Engineer: The binder covers a surface made of a helix end, nearby loops and strands, and the C-terminal tail of a PaaI family thioesterase from Phenylobacterium sp.

The target is: MSDGEDQRPEPPVGFLEAPNRGPFMLHNGPMFQNLDNPAAPRQAFFALQRHANTMGLVHGGMLSAFMDTVLAQAVQKVTLRAGVTVHLSVDYLDAARPDHWVIGEGRVTRETRDVVFAEGDAWCGDRHVARATGLFKMMRRRPLDDAVTP

The starting minibinder, 92 residues long, is: EKELLKRVKKELEKLQKAVKKIDKKGKPLSPRSTQDYAEIFGIILASFKSKDYKELKPYEEEMKKGKLSLKEMNKILSYMLKIVEKRLEEEE

Predicted structure:
């Protein structure tokens, strides 16, 4: 597919294409990631017209979906567990615009056994466009060898 | 950073032990088990730094598609452990 990718510039320095995390993010991506800071991993996407609302600004729903992914990554990197979002709060602090990179950074603020708190921020250039907090419920991993008979 | 690497090493060792146990039984992975291994593999791989991740990313994709044998999975896990052990030595 070359129709949506022809106009995207190179990602910010240190960012590599992120793995496909399912059809929603594939459709709204590609996502890029920088994993070099384990305390505050980063993601990025290049905003396109398909991300825009009727006013030509990046849709708040897209920023919310992006922040969900940003926070979830930080949680997964710290816990090494899959989790589901229970709560996400996003403050839309300024406009994000097409033809710009949107960079997000997430961090865990508190880890408990089954619940993890995270926060994050996003920028469009020098503009602080979003701030988020999130609550994640960690899933219990099914034992890989529980089918073993005595 | 050192603590995270120790956590990653522990998870890799658990996963490799599971792969070896199933390989000894001679059973193929079920579709559900394939999803479980791919999920855990992807979670662990995301904890690697960008340059190591780039090298290992193709194996994650093959794992998701069920294209890796258990012996191939074991070899990849051994390689990932070597990377983690090297990085732990660098953190000393």
């Amino acid at each position: 597919m070359s129709d949506g990718e022809d106009q995207r510039p190179e990602p910010p320095v240190g960012f590599l294409e992120a793995p496909n995390r399912g059809p929603f993010m594939l459709h709204n991506g590609p996502m890029f990631q920088n994993l070099d800071n384990p305390a505050a991993p980063r993601q990025a996407f290049f905003a396109l017209q398909r991300h825009a609302n009727t006013m030509g600004l990046v849709h708040g729903g897209m920023l919310s979906a992006f922040m969900d992914t940003v926070l979830a990554q930080a949680v997964q990197k710290v816990t090494l567990r899959a989790g589901v979002t229970v709560h996400l709060s996003v403050d839309y602090l300024d406009a994000a615009r097409p033809d710009h990179w949107v960079i997000g950074e997430g961090r865990v603020t508190r880890e408990t056994r089954d619940v993890v708190f995270a926060e994050g921020d996003a920028w469009c250039g020098d503009r602080h466009v979003a701030r988020a907090t999130g609550l994640f419920k960690m899933m219990r991993r099914r034992p890989l060898d529980d089918a073993v008979t005595p | 950073e050192k603590e995270l690497l120790k956590r990653v090493k522990k998870e890799l060792e658990k996963l490799q032990k599971a792969v070896k146990k199933i390989d000894k039984k001679g059973k193929p992975l079920s579709p559900r088990s394939t999803q479980d291994y791919a999920e855990i593999f992807g979670i662990i791989l995301a904890s690697f730094k960008s340059k190591d991740y780039k090298e290992l990313k193709p194996y994650e994709e093959e794992m998701k598609k069920g294209k890796l044998s258990l012996k191939e999975m074991n070899k990849i896990l051994s390689y990932m452990l070597k990377i983690v052990e090297k990085r732990l030595e660098e953190e000393e």

Analyst: Every structure and outcome here is computed, so each is a plausible estimate rather than a measurement. Each trial is compared with the template, the best design so far.

Engineer: Does R7M+K25E+S50N tend to improve or spoil binding?

Analyst: It is predicted to spoil it badly. In the template, binder Arg7 hydrogen-bonds to target Val78's backbone and pairs with target Glu111, while binder Ser50 bonds to target Leu35 and Asp36. Binder Lys25 only grazes the tail. Methionine cannot make arginine's polar links, which may matter, but the variant cannot be placed reliably.

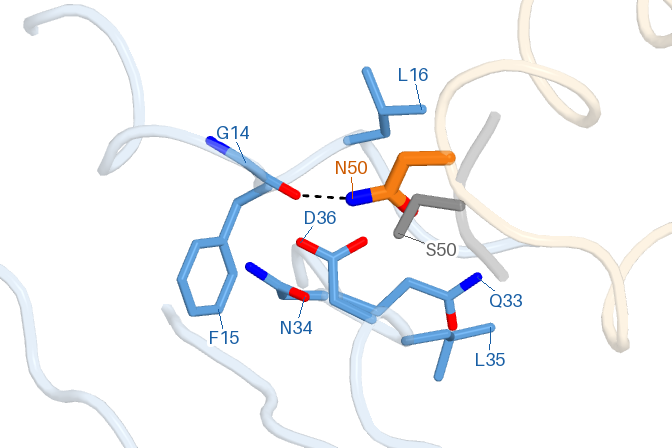
S50N, with the old side chain gray, the new one orange, and target residues including Leu16, Leu35 and Asp36 blue. Dashes in these pictures mark polar contacts in a single prediction; the text counts only contacts that most of the models share.

Engineer: Is binding lost with P28V+S50N?

Analyst: No, the prediction is a gain, and both substitutions enter the template. Binder Val28 rests against target Val148 and Pro150 and forms a backbone hydrogen bond with the former, perhaps because valine has the amide hydrogen that proline lacks. Binder Asn50 keeps serine's links and also reaches target Gly14's backbone. Either substitution could be responsible.

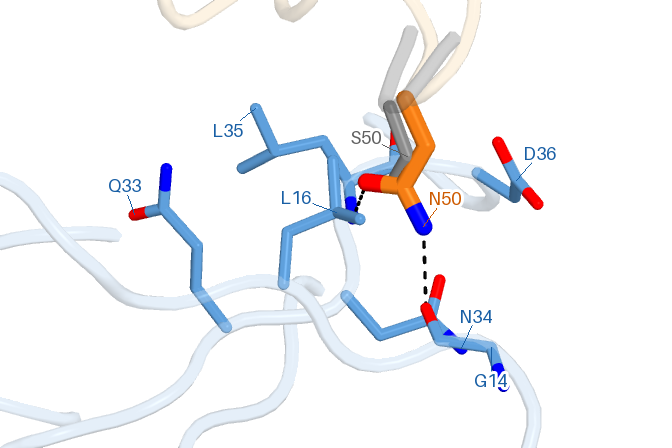
S50N beside target Gly14, Leu16, Leu35 and Asp36.

Engineer: Would Q35E+I40R be considered affinity-maturing?

Analyst: No, predicted affinity stays about flat, so the template stands. Binder position 35 makes no lasting contact either way. Binder Arg40, like isoleucine, lies against target Arg141 and Leu144, and adds a hydrogen bond to target Arg142's backbone. Repulsion from target Arg141 may offset that bond.

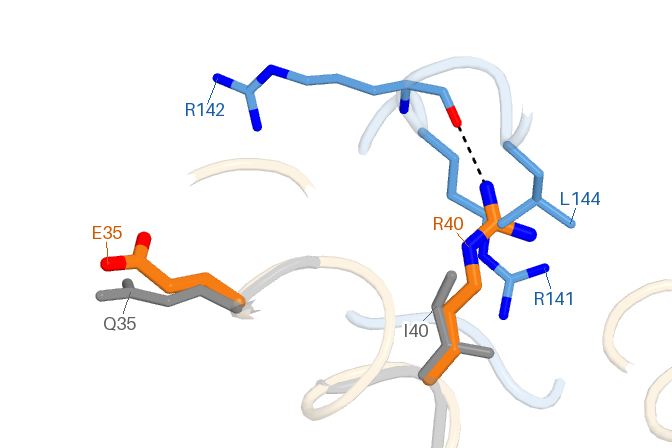
Q35E+I40R with target Arg141, Arg142 and Leu144.

Engineer: Would the binder bind better or worse after I40R+A46G?

Analyst: Better, by the prediction, and both are carried forward. Binder Arg40 again bonds to target Arg142's backbone, while binder Gly46 keeps alanine's backbone bond to target Lys77. The contacts do not explain why this pairing outperforms the previous one.

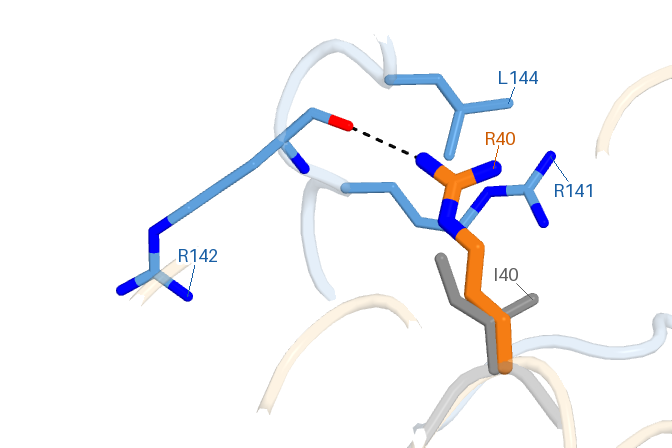
I40R beside target Arg141, Arg142 and Leu144.

Engineer: Could you tell me whether I22V+R40W improves or spoils binding?

Analyst: It is expected to spoil it. Binder Val22 still touches target Ala147. Binder Trp40 retains the packing against target Arg141 and Leu144 but loses the bond to target Arg142's backbone, suggesting that bulk cannot replace a well-placed hydrogen-bond donor.

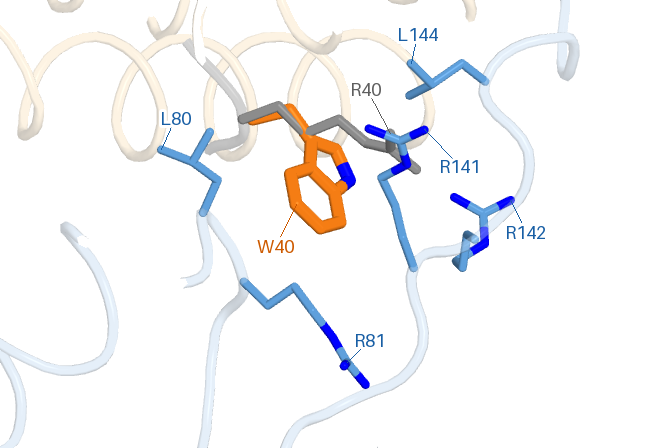
R40W among target Leu80, Arg141, Arg142 and Leu144.

Engineer: Is binding lost with R40I+N50S?

Analyst: Yes, modelled binding declines. Restoring these starting residues removes the bonds from binder position 40 to target Arg142 and from binder position 50 to target Gly14. Both go to the target's backbone, and their separate worth is unclear.

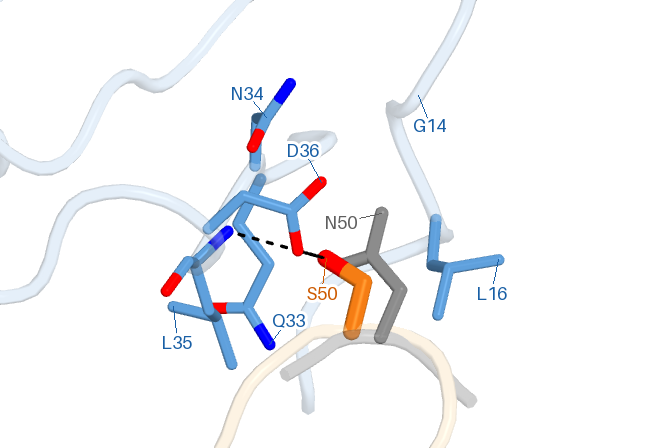
N50S near target Gly14, Leu16, Leu35 and Asp36.

Engineer: Would R40D+K49F mature affinity?

Analyst: No, it sharply erodes predicted affinity, and no dependable bound arrangement emerges. Aspartate at binder position 40 is short and cannot donate arginine's hydrogen bond. Phenylalanine at binder position 49 removes a positive charge beside target Asp36. Both are plausible causes.

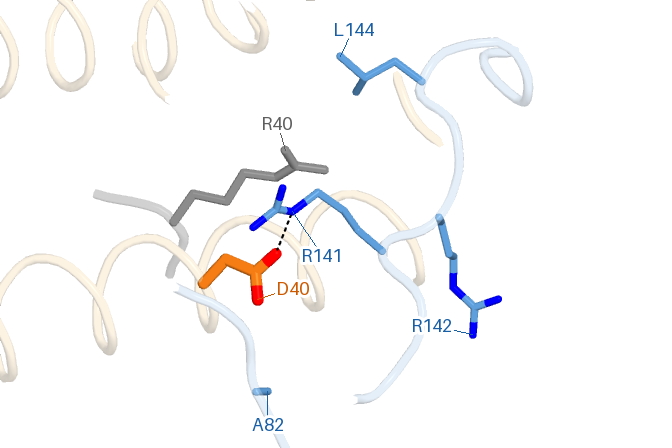
R40D with target Ala82, Arg141, Arg142 and Leu144.

Engineer: Is binding better or worse after I43T+K49L?

Analyst: Worse, as computed. Binder Ile43 nestles against target Gln76, Leu80, Arg81 and Ala82, whereas the smaller, polar threonine reaches only Gln76 and Leu80. Binder Leu49 still touches target Asp36, so thinner packing is a likely cause, though the lost lysine charge may contribute.

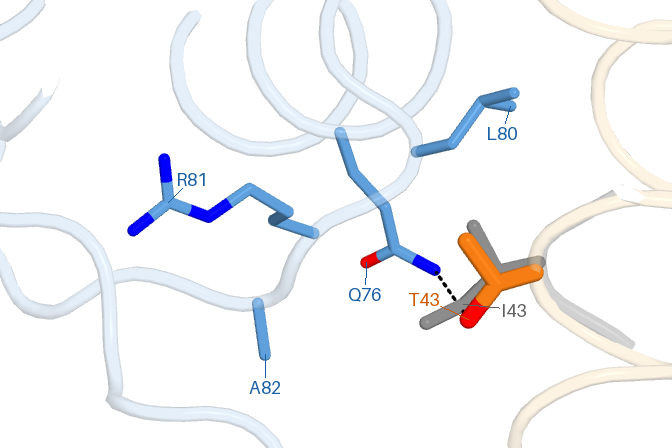
I43T against target Gln76, Leu80, Arg81 and Ala82.

Engineer: Does L15M+N50P tend to improve binding or spoil it?

Analyst: It tends to spoil it in the prediction. Binder Met15 keeps leucine's contact with target Leu144. Binder Pro50 still meets target Leu16 but loses the hydrogen bonds to target Gly14, Leu35 and Asp36, consistent with proline having no donor in its backbone or side chain.

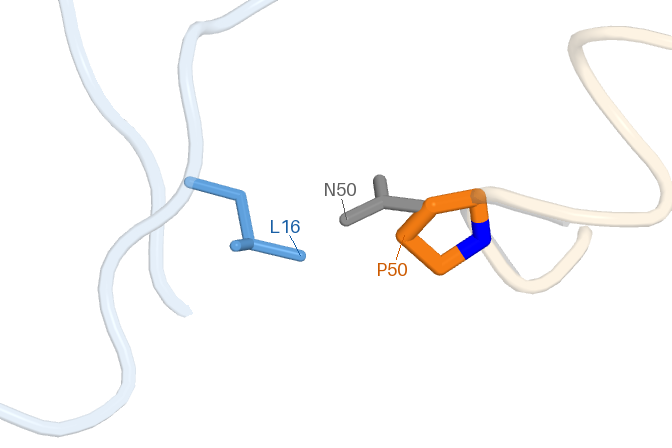
N50P near target Leu16, with the old binder laid onto the new pose.

Engineer: Is binding lost with L4W+N50Y?

Analyst: Yes, predicted binding falls steeply. Binder Trp4 trades target Val78 for Pro38 and a bond to the backbone of target Lys77. Binder Tyr50 loses asparagine's hydrogen bonds and only brushes target Leu16. Its ring may be too large for that site.

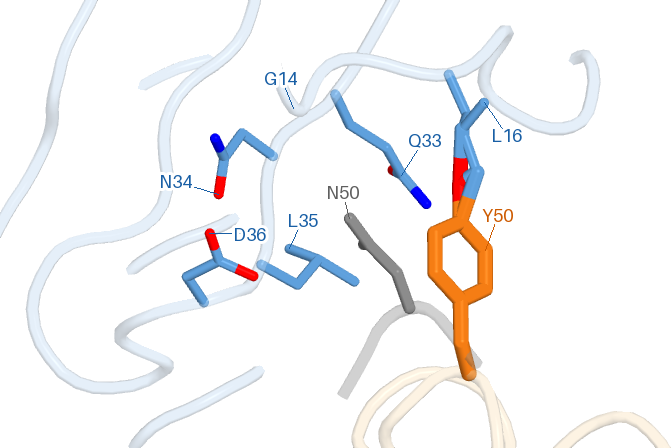
N50Y beside target Gly14, Leu16, Leu35 and Asp36.

Engineer: Would R7H+E11Q count as affinity-maturing?

Analyst: No, computed affinity erodes greatly. Both new residues touch target Leu80, but the salt bridges from binder Arg7 to target Glu111 and binder Glu11 to target Arg141 vanish, as does the bond to target Val78's backbone. Largely neutral side chains seem poor replacements for these charges.

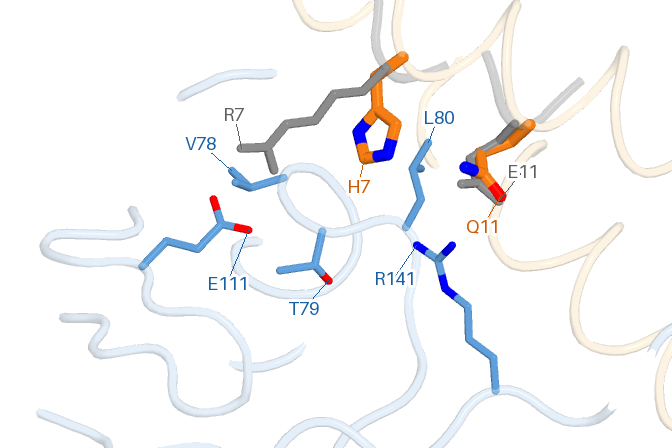
R7H+E11Q with target Val78, Leu80, Glu111 and Arg141.

Engineer: Would it bind better or worse after K24A+K49P+N50S?

Analyst: Worse, the prediction suggests. Binder position 24 has no stable contact before or after. Binder Pro49 loses lysine's contact with target Asp36, and binder Ser50 merely skims its site. Serine forms hydrogen bonds there in other designs, so the neighboring proline may be distorting the backbone.

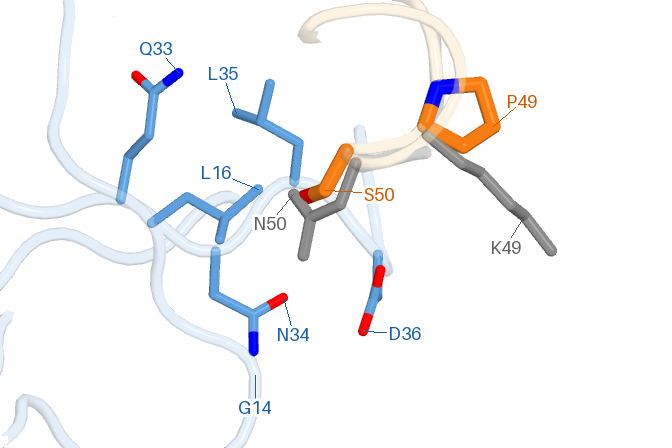
K49P+N50S near target Gly14, Leu16, Leu35 and Asp36.

Engineer: Does Q35E+D36E+E60D improve or spoil binding?

Analyst: It is predicted to improve it, and all three join the template. Binder Glu36, longer than aspartate, exchanges a salt bridge with target Arg142 for a bond to that residue's backbone. Binder Glu35 hardly reaches the target, and binder Asp60 makes no lasting contact. Nearby, binder Ser30 gains hydrogen bonds to target Asp146 as binder Ser33 loses one. The tail may be better seated, but no substitution is isolated.

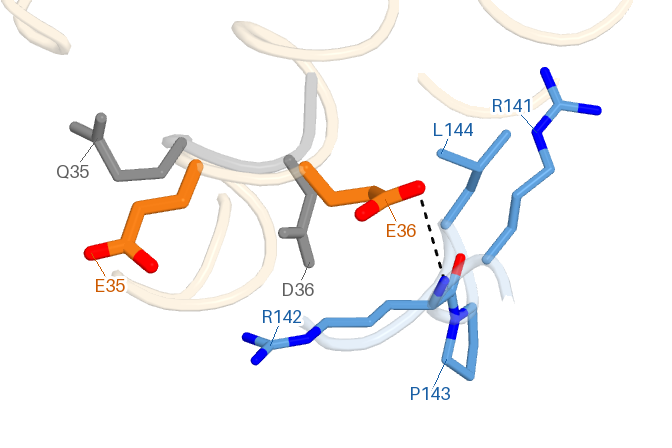
Q35E+D36E beside target Arg141, Arg142, Pro143 and Leu144.

Engineer: Is binding lost with L4F+K14E+S47V?

Analyst: Yes, it is expected to decline. Binder Phe4 leaves target Pro38 and Val78 for Lys77, and binder Gly46 loses its bond to that lysine. Binder Glu14 removes a like charge near target Arg141, and binder Val47 adds packing against target Lys77 and Leu80, apparently without compensating.

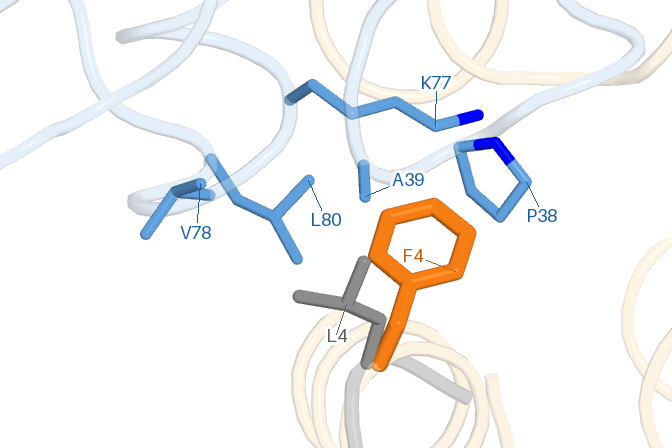
L4F among target Pro38, Lys77, Val78 and Leu80.

Engineer: Would R32N+F48L mature affinity?

Analyst: No, modelled affinity erodes. Binder Asn32 replaces a like-charge contact with target Arg142 by a hydrogen bond, and binder Glu36 and Glu39 gain salt bridges to that arginine. Binder position 48 stays marginal. Although binder Tyr53 loses its bond to target Gln33, the contacts do not readily explain the decline.

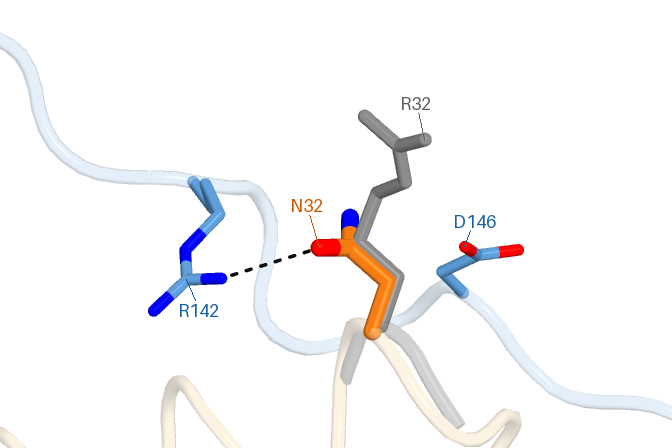
R32N with target Arg142 and Asp146.

Engineer: Is binding better or worse after L4F+R32N+E39L?

Analyst: Worse, according to the prediction. Binder Phe4 keeps target Pro38 but loses Val78, binder Asn32 again bonds to target Arg142, and binder Leu39 gives up a faint contact with target Ala82. Again, relieving the apparent repulsion brings no net gain.

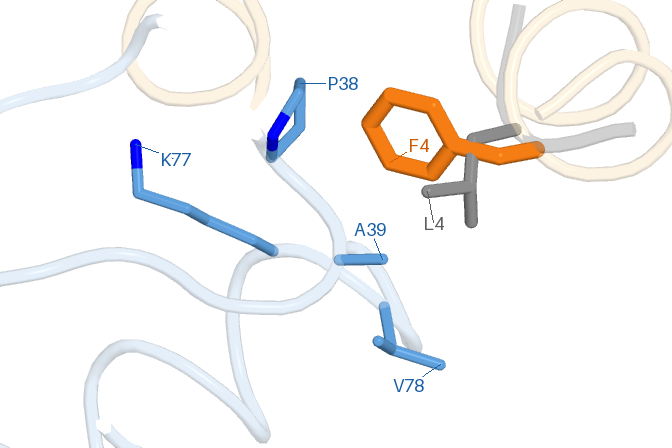
L4F beside target Pro38, Ala39, Lys77 and Val78.

Engineer: Does L4F+K49P tend to improve or spoil binding?

Analyst: It tends to spoil computed binding. Binder Phe4 touches target Pro38 and Lys77 but misses Val78. Binder Pro49 loses lysine's packing against target Asp36 and Pro38, and binder Gly46 and Asn50 each shed a hydrogen bond, perhaps because proline constrains the loop between them.

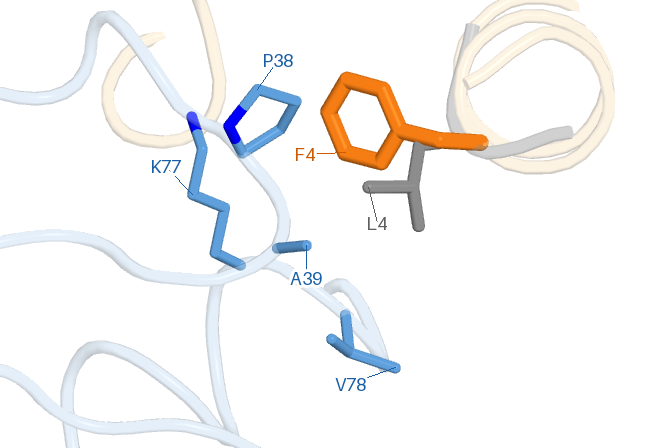
L4F near target Pro38, Lys77 and Val78.

Engineer: Is binding lost with L4F+I22V?

Analyst: Yes, a large loss is predicted. Binder Phe4 again swaps target Val78 for Lys77, while binder Val22 keeps target Ala147 and adds Asp145. Binder Lys49 loses target Pro38. These modest shifts do not account for the size of the drop.

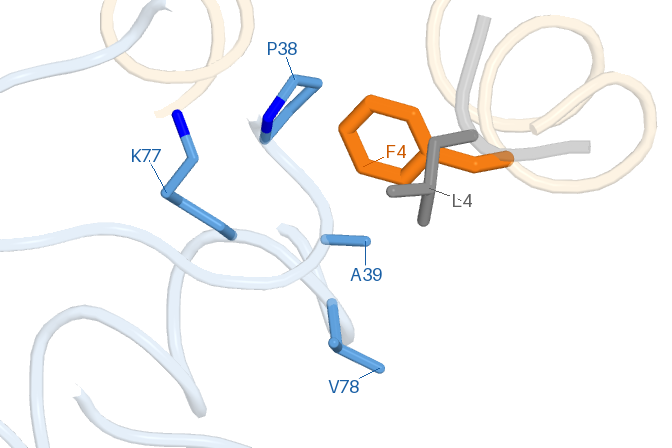
L4F with target Pro38, Ala39, Lys77 and Val78.

Engineer: Which design is best overall?

Analyst: The template carrying P28V+Q35E+D36E+I40R+A46G+S50N+E60D. It is predicted to bind far better than the start, with a confidently modelled interface.

Its sequence is: EKELLKRVKKELEKLQKAVKKIDKKGKVLSPRSTEEYAERFGIILGSFKNKDYKELKPYDEEMKKGKLSLKEMNKILSYMLKIVEKRLEEEE

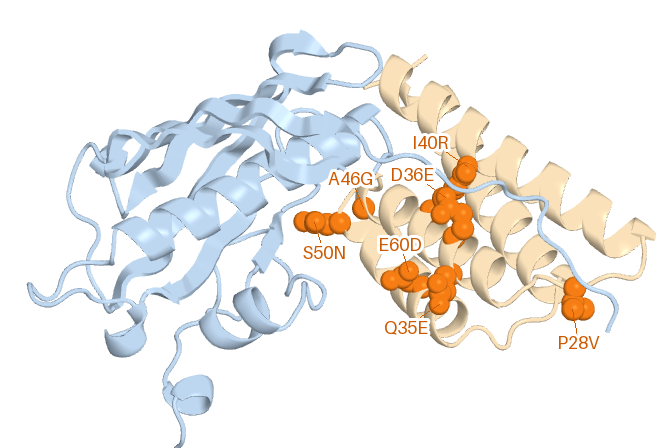
The final complex, with the target pale blue, the binder pale orange, and side chains that differ from the start as orange spheres.

Engineer: What does this target want from a binder?

Analyst: The predictions favor hydrogen bonds to its exposed backbone: from binder Asn50 to target Gly14 and Leu35, binder Glu36 and Arg40 to target Arg142, binder Ser30 to target Asp146, and binder Val28 to target Val148. They also favor aliphatic packing, with binder Leu4 on target Val78 and binder Ile43 around target Leu80, flanked by binder Arg7 and Glu11 opposite target Glu111 and Arg141.

They disfavor designs with aromatics at binder positions 4, 40 or 50, proline at 49 or 50, aspartate at 40, threonine at 43, asparagine at 32, or neutral residues at 7 and 11. Because the substitutions come in groups, each preference remains an inference.